# Nanobody mutations at a strand and helix site on a RelE/ParE family toxin

A phenylalanine on a strand near the N-terminus marked the site studied here, alongside helical residues that mix hydrophobic and charged side chains. The target was a type II toxin-antitoxin system RelE/ParE family toxin from the PVC group, and the binder was a nanobody of 124 residues. All structures were computed, and every effect on binding came from a computational interface score, not from an experiment.

Target sequence: MKRKITFYETAEGASPVEKFLRKQTVQVRKAVAAGFMHIQNDTNPEHLFRKMTATDGLWEIRIKQGGNIFRLLCFFHGSELIVVASGFQKKTQKTPRQEIKTAEARKKDYFRRQAQ

Starting nanobody: QVQLVESGGGLVQPGGSLRLSCAASGFTFSNYGMGWFRQDPGKEREFVAALNSRGSSTAYADSVKGRFTISRDNAKNTLYLQMNNPKPEDTAVYYCARGIGYQVFGDQYFYDYWGQGTQVTVSS

Folding the sequences together gives this model.
């Protein structure tokens, strides 16, 4: 396994990504897990996992299931740890600006707490 | 070869206790979160408990909180489930599972290897 995926947690230990995924269908959750396995093994197609332009180092995981697109915004901690900061269902081709701001704020919070 | 072997199942009276073990081999146990799930015939698998690779963070299904305790011994490559005050509805086959990463996962689709299970029966 070349990389590992983990979920961002608030200071209270809550995981927004886990909460988001628990609301999804079995088929969506299976597709997300398969995508994570590909990313961890560095066997993913490029469109599944891409660096986002004009952001503070965010990457996007794109999962297509049942005609819907699900997006998970994440960032690297070092070269081998990927921290998933948020998840949402896509309604347009563009990632909403508010989702980017949320993920960037969580990245900042993550690294602030790692330094403690 | 990744292997997970559950043991310790059996018949238990309500209010008693039972401890399940899961012997792990074929991988670096201390690098993975682990979980316990359970299943009745003809039903979907149900989350019971999970803990991260270090054993410092846990999650429990609401139905078992305060009664069951998950733990691990990384030196012995063994996962445990202590079942205190079991109830008839806890009767099931219990499965040990390896998570795909370090953290706690409450969803069976984030586990990539599974044991064959051990039966727990709580008398009514």
């Amino acid at each position: 396994m070349k990389r590992k995926i983990t979920f961002y947690e608030t200071a209270e230990g809550a995981s927004p990504v886990e909460k988001f995924l628990r609301k999804q269908t079995v088929q969506v959750r299976k597709a997300v897990a398969a995508g994570f396995m590909h990313i961890q093994n560095d066997t993913n197609p490029e469109h599944l996992f891409r660096k986002m332009t004009a952001t503070d180092g965010l990457w996007e995981i794109r999962i297509k299931q049942g005609g819907n697109i699900f997006r998970l915004l994440c960032f690297f901690h070092g070269s081998e740890l990927i921290v998933v900061a948020s998840g949402f269902q896509k309604k347009t081709q563009k990632t909403p600006r508010q989702e980017i701001k949320t993920a960037e704020a969580r990245k900042k919070d993550y690294f602030r707490r790692q330094a403690q | 070869q990744v292997q997970l072997v559950e043991s310790g199942g059996g018949l238990v009276q309500p209010g008693g206790s039972l401890r399940l073990s899961c012997a792990a081999s074929g991988f670096t146990f201390s690098n993975y979160g682990m979980g316990w799930f359970r299943q009745d015939p003809g039903k979907e698998r149900e989350f019971v408990a999970a803990l991260n690779s270090r054993g410092s963070s846990t999650a429990y299904a609401d139905s078992v909180k305060g009664r069951f305790t998950i733990s691990r011994d990384n030196a012995k490559n063994t996962l445990y489930l202590q079942m205190n005050n079991p109830k008839p509805e806890d009767t099931a086959v219990y499965y040990c599972a390896r998570g795909i990463g370090y953290q706690v996962f409450g969803d069976q689709y984030f586990y990539d290897y599974w044991g064959q299970g051990t039966q727990v029966t709580v008398s009514s």

Numbering runs sequentially along each chain, not by an antibody scheme. The starting nanobody engaged the site mainly through CDR3. Its Tyr102 and Gln103 lay by the target's strand residues Lys4, Thr6 and Phe7, while its Ile100, Asp107, Tyr109 and Phe110 met the helical part, from target Leu21 to Gln40. Each variant was built on, and compared with, the best design so far, called the working design. All mutations were in the nanobody, and in CDR3 unless noted.

## 1. G106I and D107G

Together, G106I and D107G were expected to hurt binding greatly. Binder Gly106 had only grazed target Arg22, while binder Asp107 had packed against target Arg29 and formed a salt bridge with it. The variant had no reliable pose. Losing the charge pair or crowding the loop with a branched side chain could each have contributed, but neither mutation was tested alone.

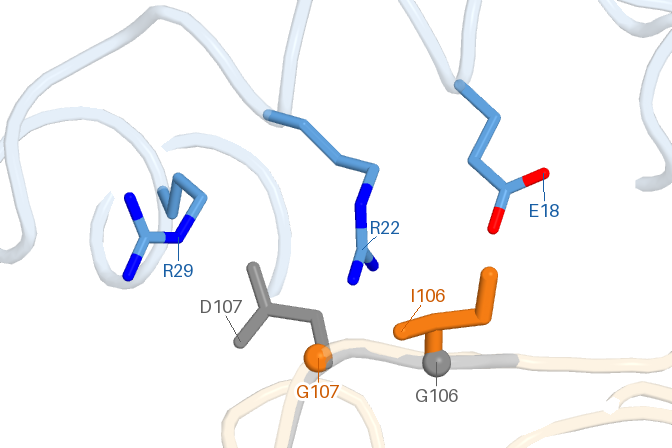
G106I and D107G are laid onto the earlier pose near target Glu18, Arg22 and Arg29, with old side chains gray, new ones orange and target residues blue. Here and below, any dashes link polar atoms that lie close in one sampled model; the text counts only contacts that most of the models share.

## 2. Y102R

The Y102R variant was predicted to bind worse. The tyrosine had rested on target Lys4 and Leu81, whereas the arginine lay against target Glu9 in a shifted pose. Binder Ile100 also lost its contacts with target Met37 and Gln40. A flexible, charged side chain was probably a poor substitute for a ring on this strand surface.

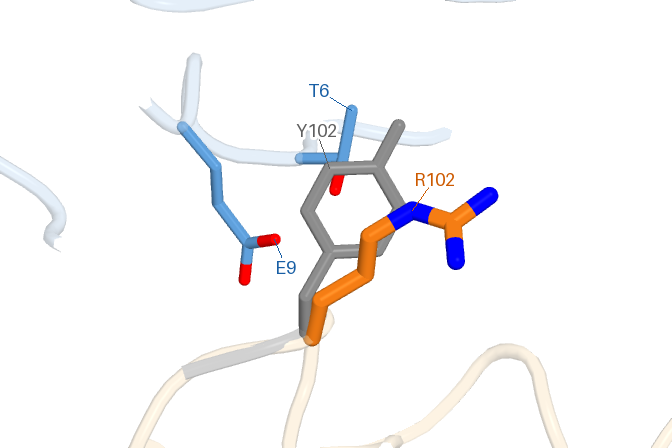
Y102R is shown with target Thr6 and Glu9, the old binder laid onto the new pose.

## 3. Q103H

Q103H left predicted binding about the same and was not kept. The glutamine had packed on target Thr6 and Phe7, with hydrogen bonds to Thr6 and to the Phe7 backbone. Histidine retained only the packing on Phe7, which suggested that those hydrogen bonds were not essential.

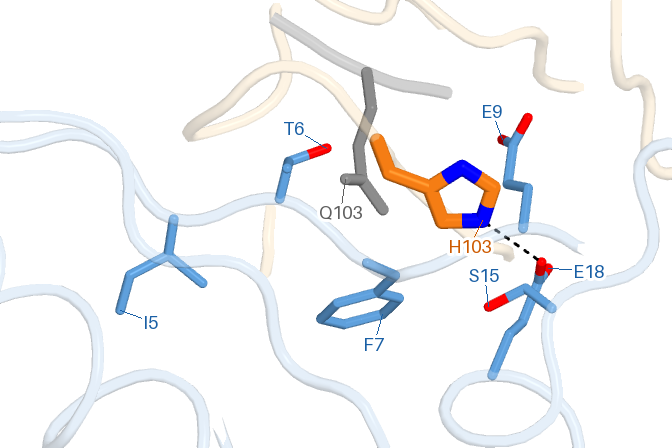
Q103H is shown among target Ile5, Thr6, Phe7 and Glu9.

## 4. I100A and Q103Y

The pair I100A and Q103Y was neither superior nor inferior by the score. Alanine kept the backbone hydrogen bond to target Gln40 but gave up the isoleucine's packing on target Phe36 and Met37. Tyrosine traded the glutamine's hydrogen bonds for broader packing across target Ile5, Thr6, Phe7 and Phe36, and binder Phe105 gained contact with target Glu18 and Leu21. Gains may have offset losses, and the starting sequence remained the working design.

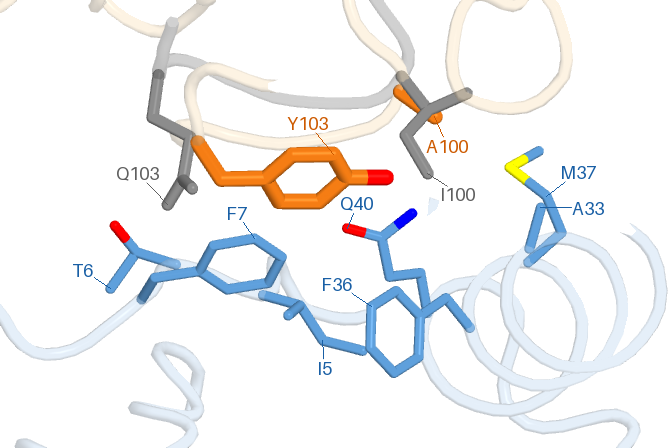
I100A and Q103Y are shown with target Ile5, Phe7, Phe36, Met37 and Gln40.

## 5. G101S

G101S was expected to help, and it entered the working design. The glycine had made no lasting contact with the target, whereas serine formed a hydrogen bond to the backbone of target Ile5. A small hydroxyl side chain can satisfy an exposed strand edge while taking little room, which probably accounted for the gain.

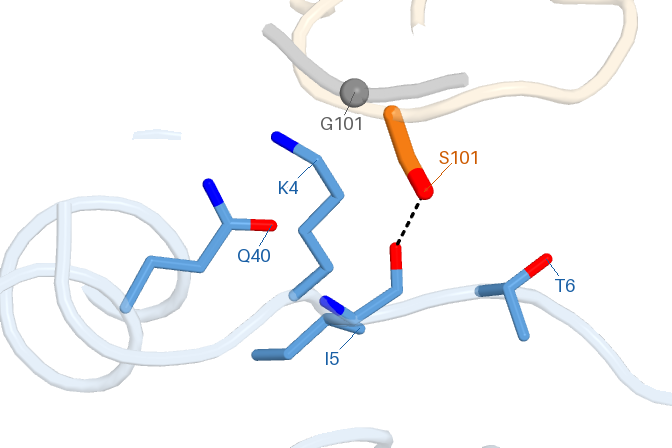
G101S is shown beside target Lys4, Ile5 and Thr6.

## 6. G106N

By the score, G106N was inferior to the working design. Where glycine had just brushed target Glu18, asparagine hydrogen-bonded to it and added a backbone hydrogen bond to target Arg22. Binder Asp107, however, stopped packing on target Arg29. Hydrogen bonds at a surface compete with water, and these may have been worth less than the lost packing.

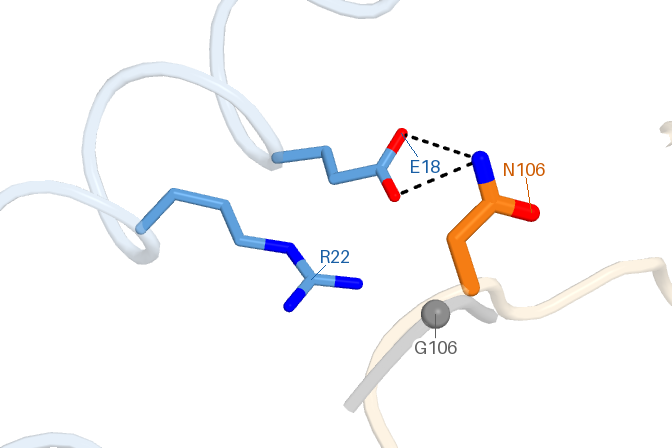
G106N is shown with target Glu18 and Arg22.

## 7. F110L

With F110L, the nanobody was predicted to bind better, and the leucine was carried forward. The phenylalanine had contacted target Val32, Ala33 and Phe36, while leucine lay against target Phe7 and Phe36. Binder Tyr109 gained packing on target Arg29 as binder Asp107 lost it, and binder Asp112 reached target Met37. The smaller hydrophobic side chain may have let the loop settle more closely against the helical surface.

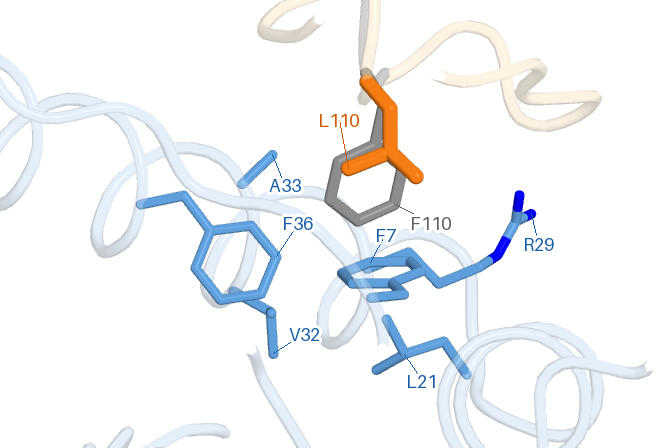
F110L is shown among target Phe7, Val32, Ala33 and Phe36.

## 8. Y102T

The Y102T variant was far inferior by the score. The tyrosine had covered target Thr6 and Leu81. Threonine instead packed on target Ile5 and formed hydrogen bonds with Thr6 and the Ile5 backbone, but the pose moved. Other contacts rearranged, with binder Ser101 losing its bond to target Ile5 and binder Ile100 leaving target Met37. Both replacements of Tyr102 thus lost the Leu81 contact and shifted the nanobody, suggesting that the ring helped to position it.

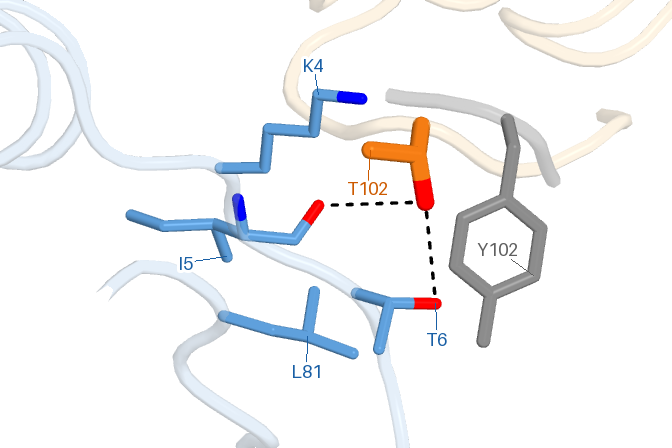
Y102T is shown with target Lys4, Ile5, Thr6 and Leu81.

## 9. G106Y

G106Y was superior by the score and joined the working design. Tyrosine preserved the backbone hydrogen bond that glycine now made to target Glu18 and added packing against that residue. Binder Leu110 also gained contact with target Ala33. A flat ring can cover the aliphatic part of a long charged side chain, which may explain why it fared better than asparagine.

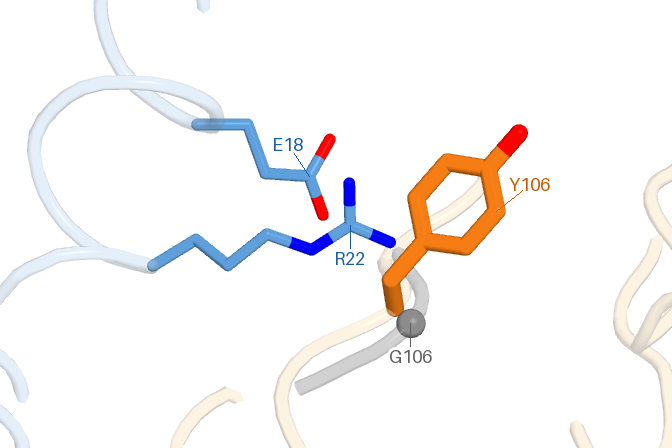
G106Y is shown with target Glu18 and Arg22.

## 10. F105Y

Adding a hydroxyl through F105Y was expected to hurt. Both rings packed on target Phe7, so the recognizable changes lay elsewhere. Binder Ile100 moved from target Phe36 and Met37 to target Ile5, and binder Ser101 lost its hydrogen bond to the strand. The hydroxyl found no bonding partner on the target and may have nudged the loop out of place.

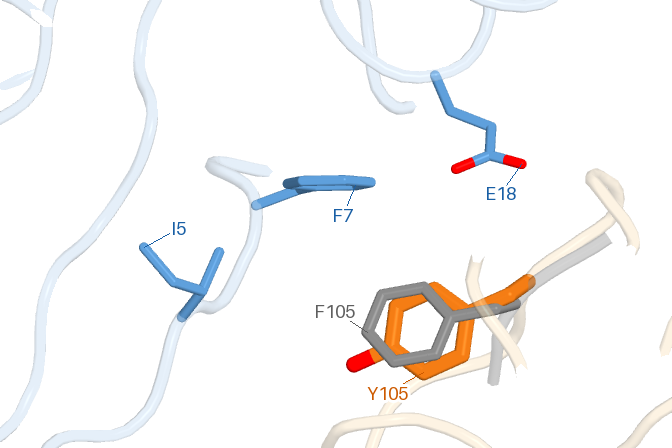
F105Y is shown with target Ile5, Phe7 and Glu18.

## 11. Y32W

In CDR1, Y32W made little difference to predicted binding and was not retained. The tyrosine had been in only light contact with target Met1 and Lys4, and the larger tryptophan packed on both. Binder Leu110 meanwhile lost target Ala33. Extra contact near the target's N-terminus appeared to bring no net benefit.

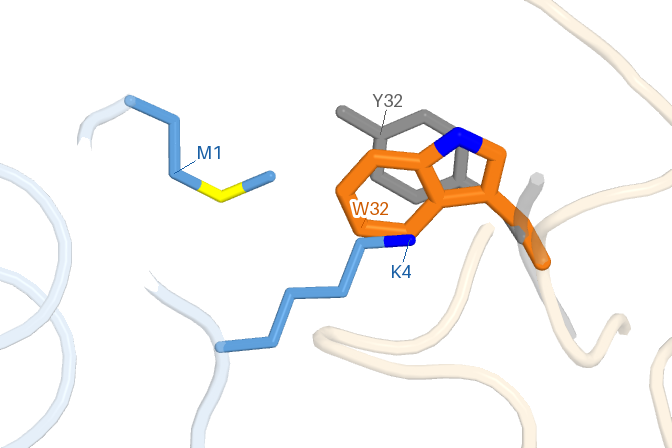
Y32W is shown with target Met1 and Lys4.

## 12. S101T

The nanobody carrying S101T was predicted to bind worse. Threonine packed on target Ile5 and Thr6 but lacked the serine's hydrogen bond to the Ile5 backbone. Its extra methyl group may have turned the hydroxyl away from the strand. Both glycine and threonine lacked this bond and fell behind serine, supporting the idea that the bond mattered.

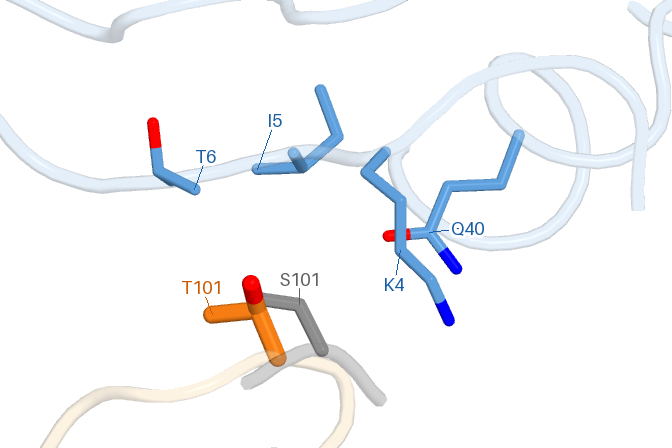
S101T is shown beside target Lys4, Ile5 and Thr6.

## 13. Y109E

Y109E was expected to hurt binding severely. The tyrosine had spanned target Val26, Arg29 and Lys30, while glutamate contacted only Lys30, and binder Tyr102 lost its packing on target Thr6. Despite two basic neighbors on the target, the new acid formed no salt bridge. This patch seemed to reward coverage of its nonpolar atoms more than a complementary charge.

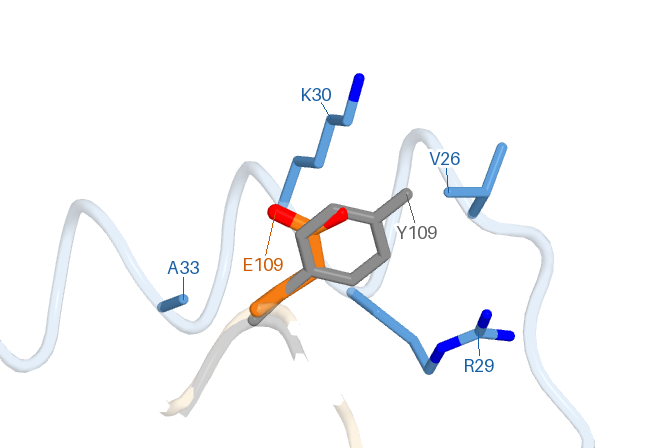
Y109E is shown with target Val26, Arg29, Lys30 and Ala33.

## 14. V104I and Y106W

The variant combining V104I and Y106W was predicted to bind better and became the working design. Binder Val104 had scarcely reached target Glu18, and isoleucine made no persistent target contact. At position 106, tryptophan lacked the earlier backbone hydrogen bond but extended the packing from target Glu18 to Leu21, Arg22 and Arg29. A broad indole suits such a mix of leucine and long charged side chains, although the two mutations were not separated and neither could be credited alone.

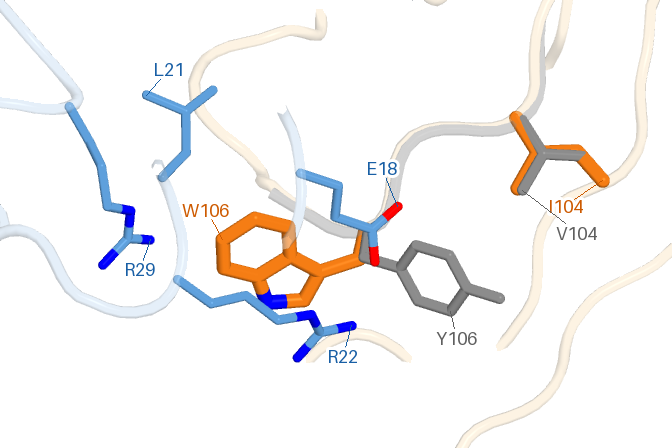
V104I and Y106W are shown with target Glu18, Leu21, Arg22 and Arg29.

## 15. Y109K

Y109K proved far inferior by the score. The tyrosine had again covered target Val26, Arg29 and Lys30, and with lysine no dependable pose emerged. Repulsion from the target's basic residues was plausible, but glutamate had also fared very poorly. Loss of the aromatic ring was the simpler explanation for both results.

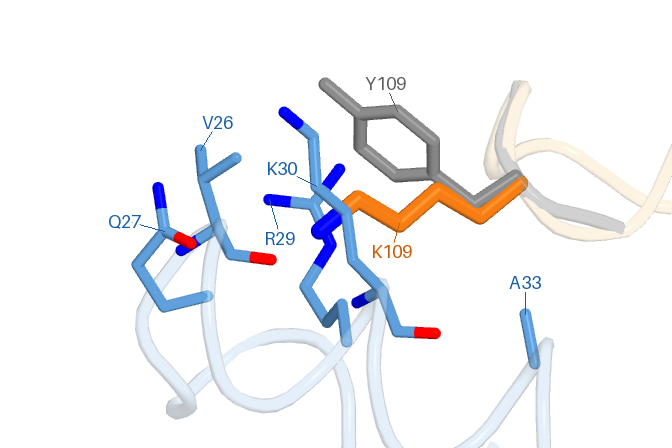
Y109K is laid onto the earlier pose near target Val26, Arg29 and Lys30.

## 16. Y32L

The CDR1 mutation Y32L was expected neither to help nor to hurt, and tyrosine stayed. In this working design the tyrosine had packed on target Lys4 and hydrogen-bonded to it, whereas leucine made only a glancing contact. With larger and smaller replacements both tolerated, this position appeared to contribute little.

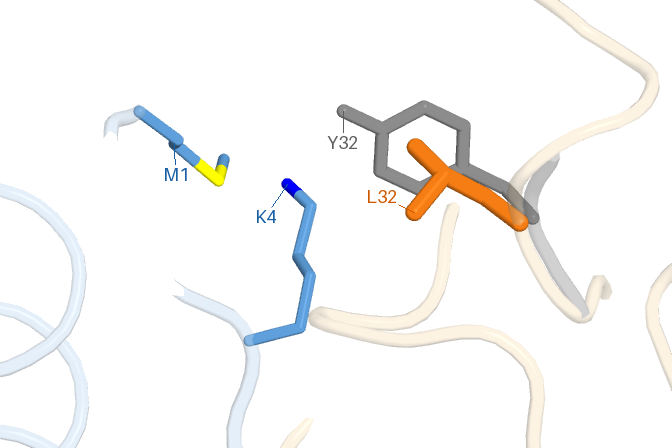
Y32L is shown with target Met1 and Lys4.

## 17. W106P

After W106P, the nanobody was predicted to bind much worse. Proline kept contact with target Glu18 but lost the tryptophan's reach to target Leu21, Arg22 and Arg29. The result was consistent with a benefit from a large ring here, though proline's rigid backbone may also have strained the loop.

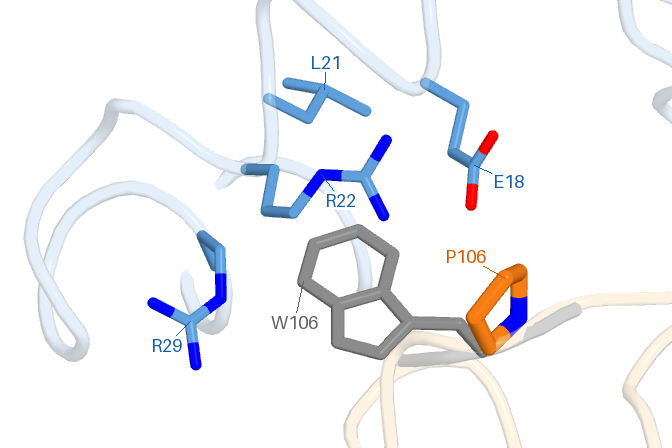
W106P is shown with target Glu18, Leu21, Arg22 and Arg29.

## 18. Q103L

Q103L was inferior by the score, and by a wide margin. The glutamine had packed on target Thr6 and Phe7 and bonded to the Phe7 backbone, while leucine touched only Thr6. Binder Trp106 also lost target Leu21. Histidine and, alongside I100A, tyrosine had been tolerated in the starting design without that hydrogen bond, but both still packed on Phe7. Losing contact with Phe7 altogether was therefore the likelier cause.

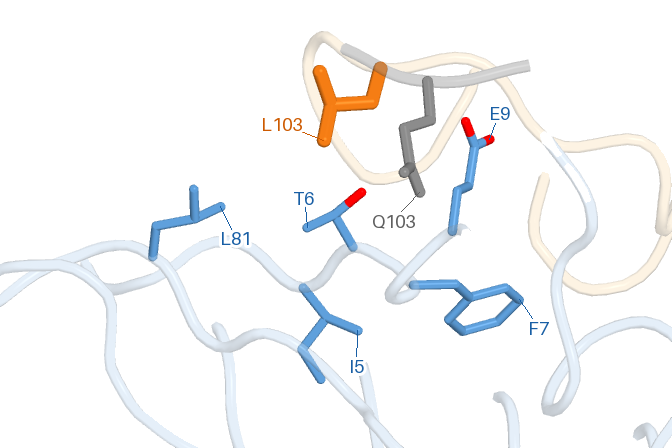
Q103L is shown among target Ile5, Thr6, Phe7 and Glu9.

## The final design

The best design overall was variant 14, which differed from the start by G101S, V104I, G106W and F110L. It was predicted to bind far better than the starting nanobody, and its interface was modelled with confidence.

Final nanobody: QVQLVESGGGLVQPGGSLRLSCAASGFTFSNYGMGWFRQDPGKEREFVAALNSRGSSTAYADSVKGRFTISRDNAKNTLYLQMNNPKPEDTAVYYCARGISYQIFWDQYLYDYWGQGTQVTVSS

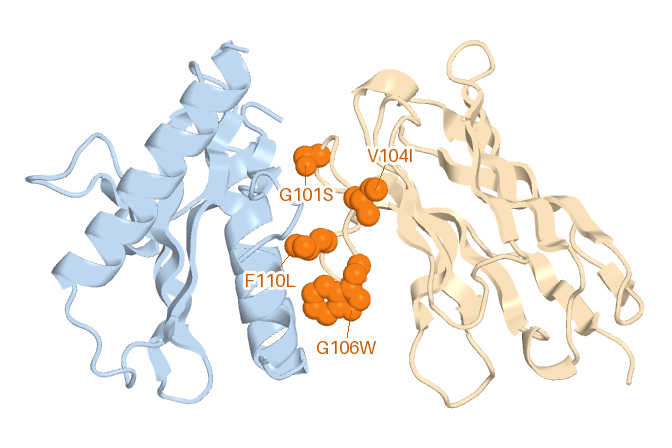
The whole final complex is shown with the target pale blue, the binder pale orange and the side chains that differ from the start as orange spheres.

## What the predictions favored at this site

Along the target's strands, the predictions favored serine at binder position 101 to bond with the backbone of target Ile5, and tyrosine at 102 to cover target Thr6 and Leu81. Target Phe7 was best served by a side chain at 103 that stayed against it, such as glutamine, and by phenylalanine at 105. Leucine was preferred to phenylalanine at 110, where it met target Phe7, Ala33 and Phe36.

On the helical part, the predictions favored large aromatics over the target's charged and aliphatic side chains: tyrosine or tryptophan at 106 by target Glu18, and tyrosine at 109 across target Val26, Arg29 and Lys30. Binder Ile100 on target Phe36 and Met37, and the salt bridge from binder Asp107 to target Arg29, were retained, though neither residue was mutated alone. CDR1 position 32 was permissive.

The changes to avoid, by these predictions, were a charge of either sign at 109, arginine or threonine at 102, asparagine or proline at 106, leucine at 103, threonine at 101 and tyrosine at 105. New hydrogen bonds were not expected to help when they came at the cost of established packing.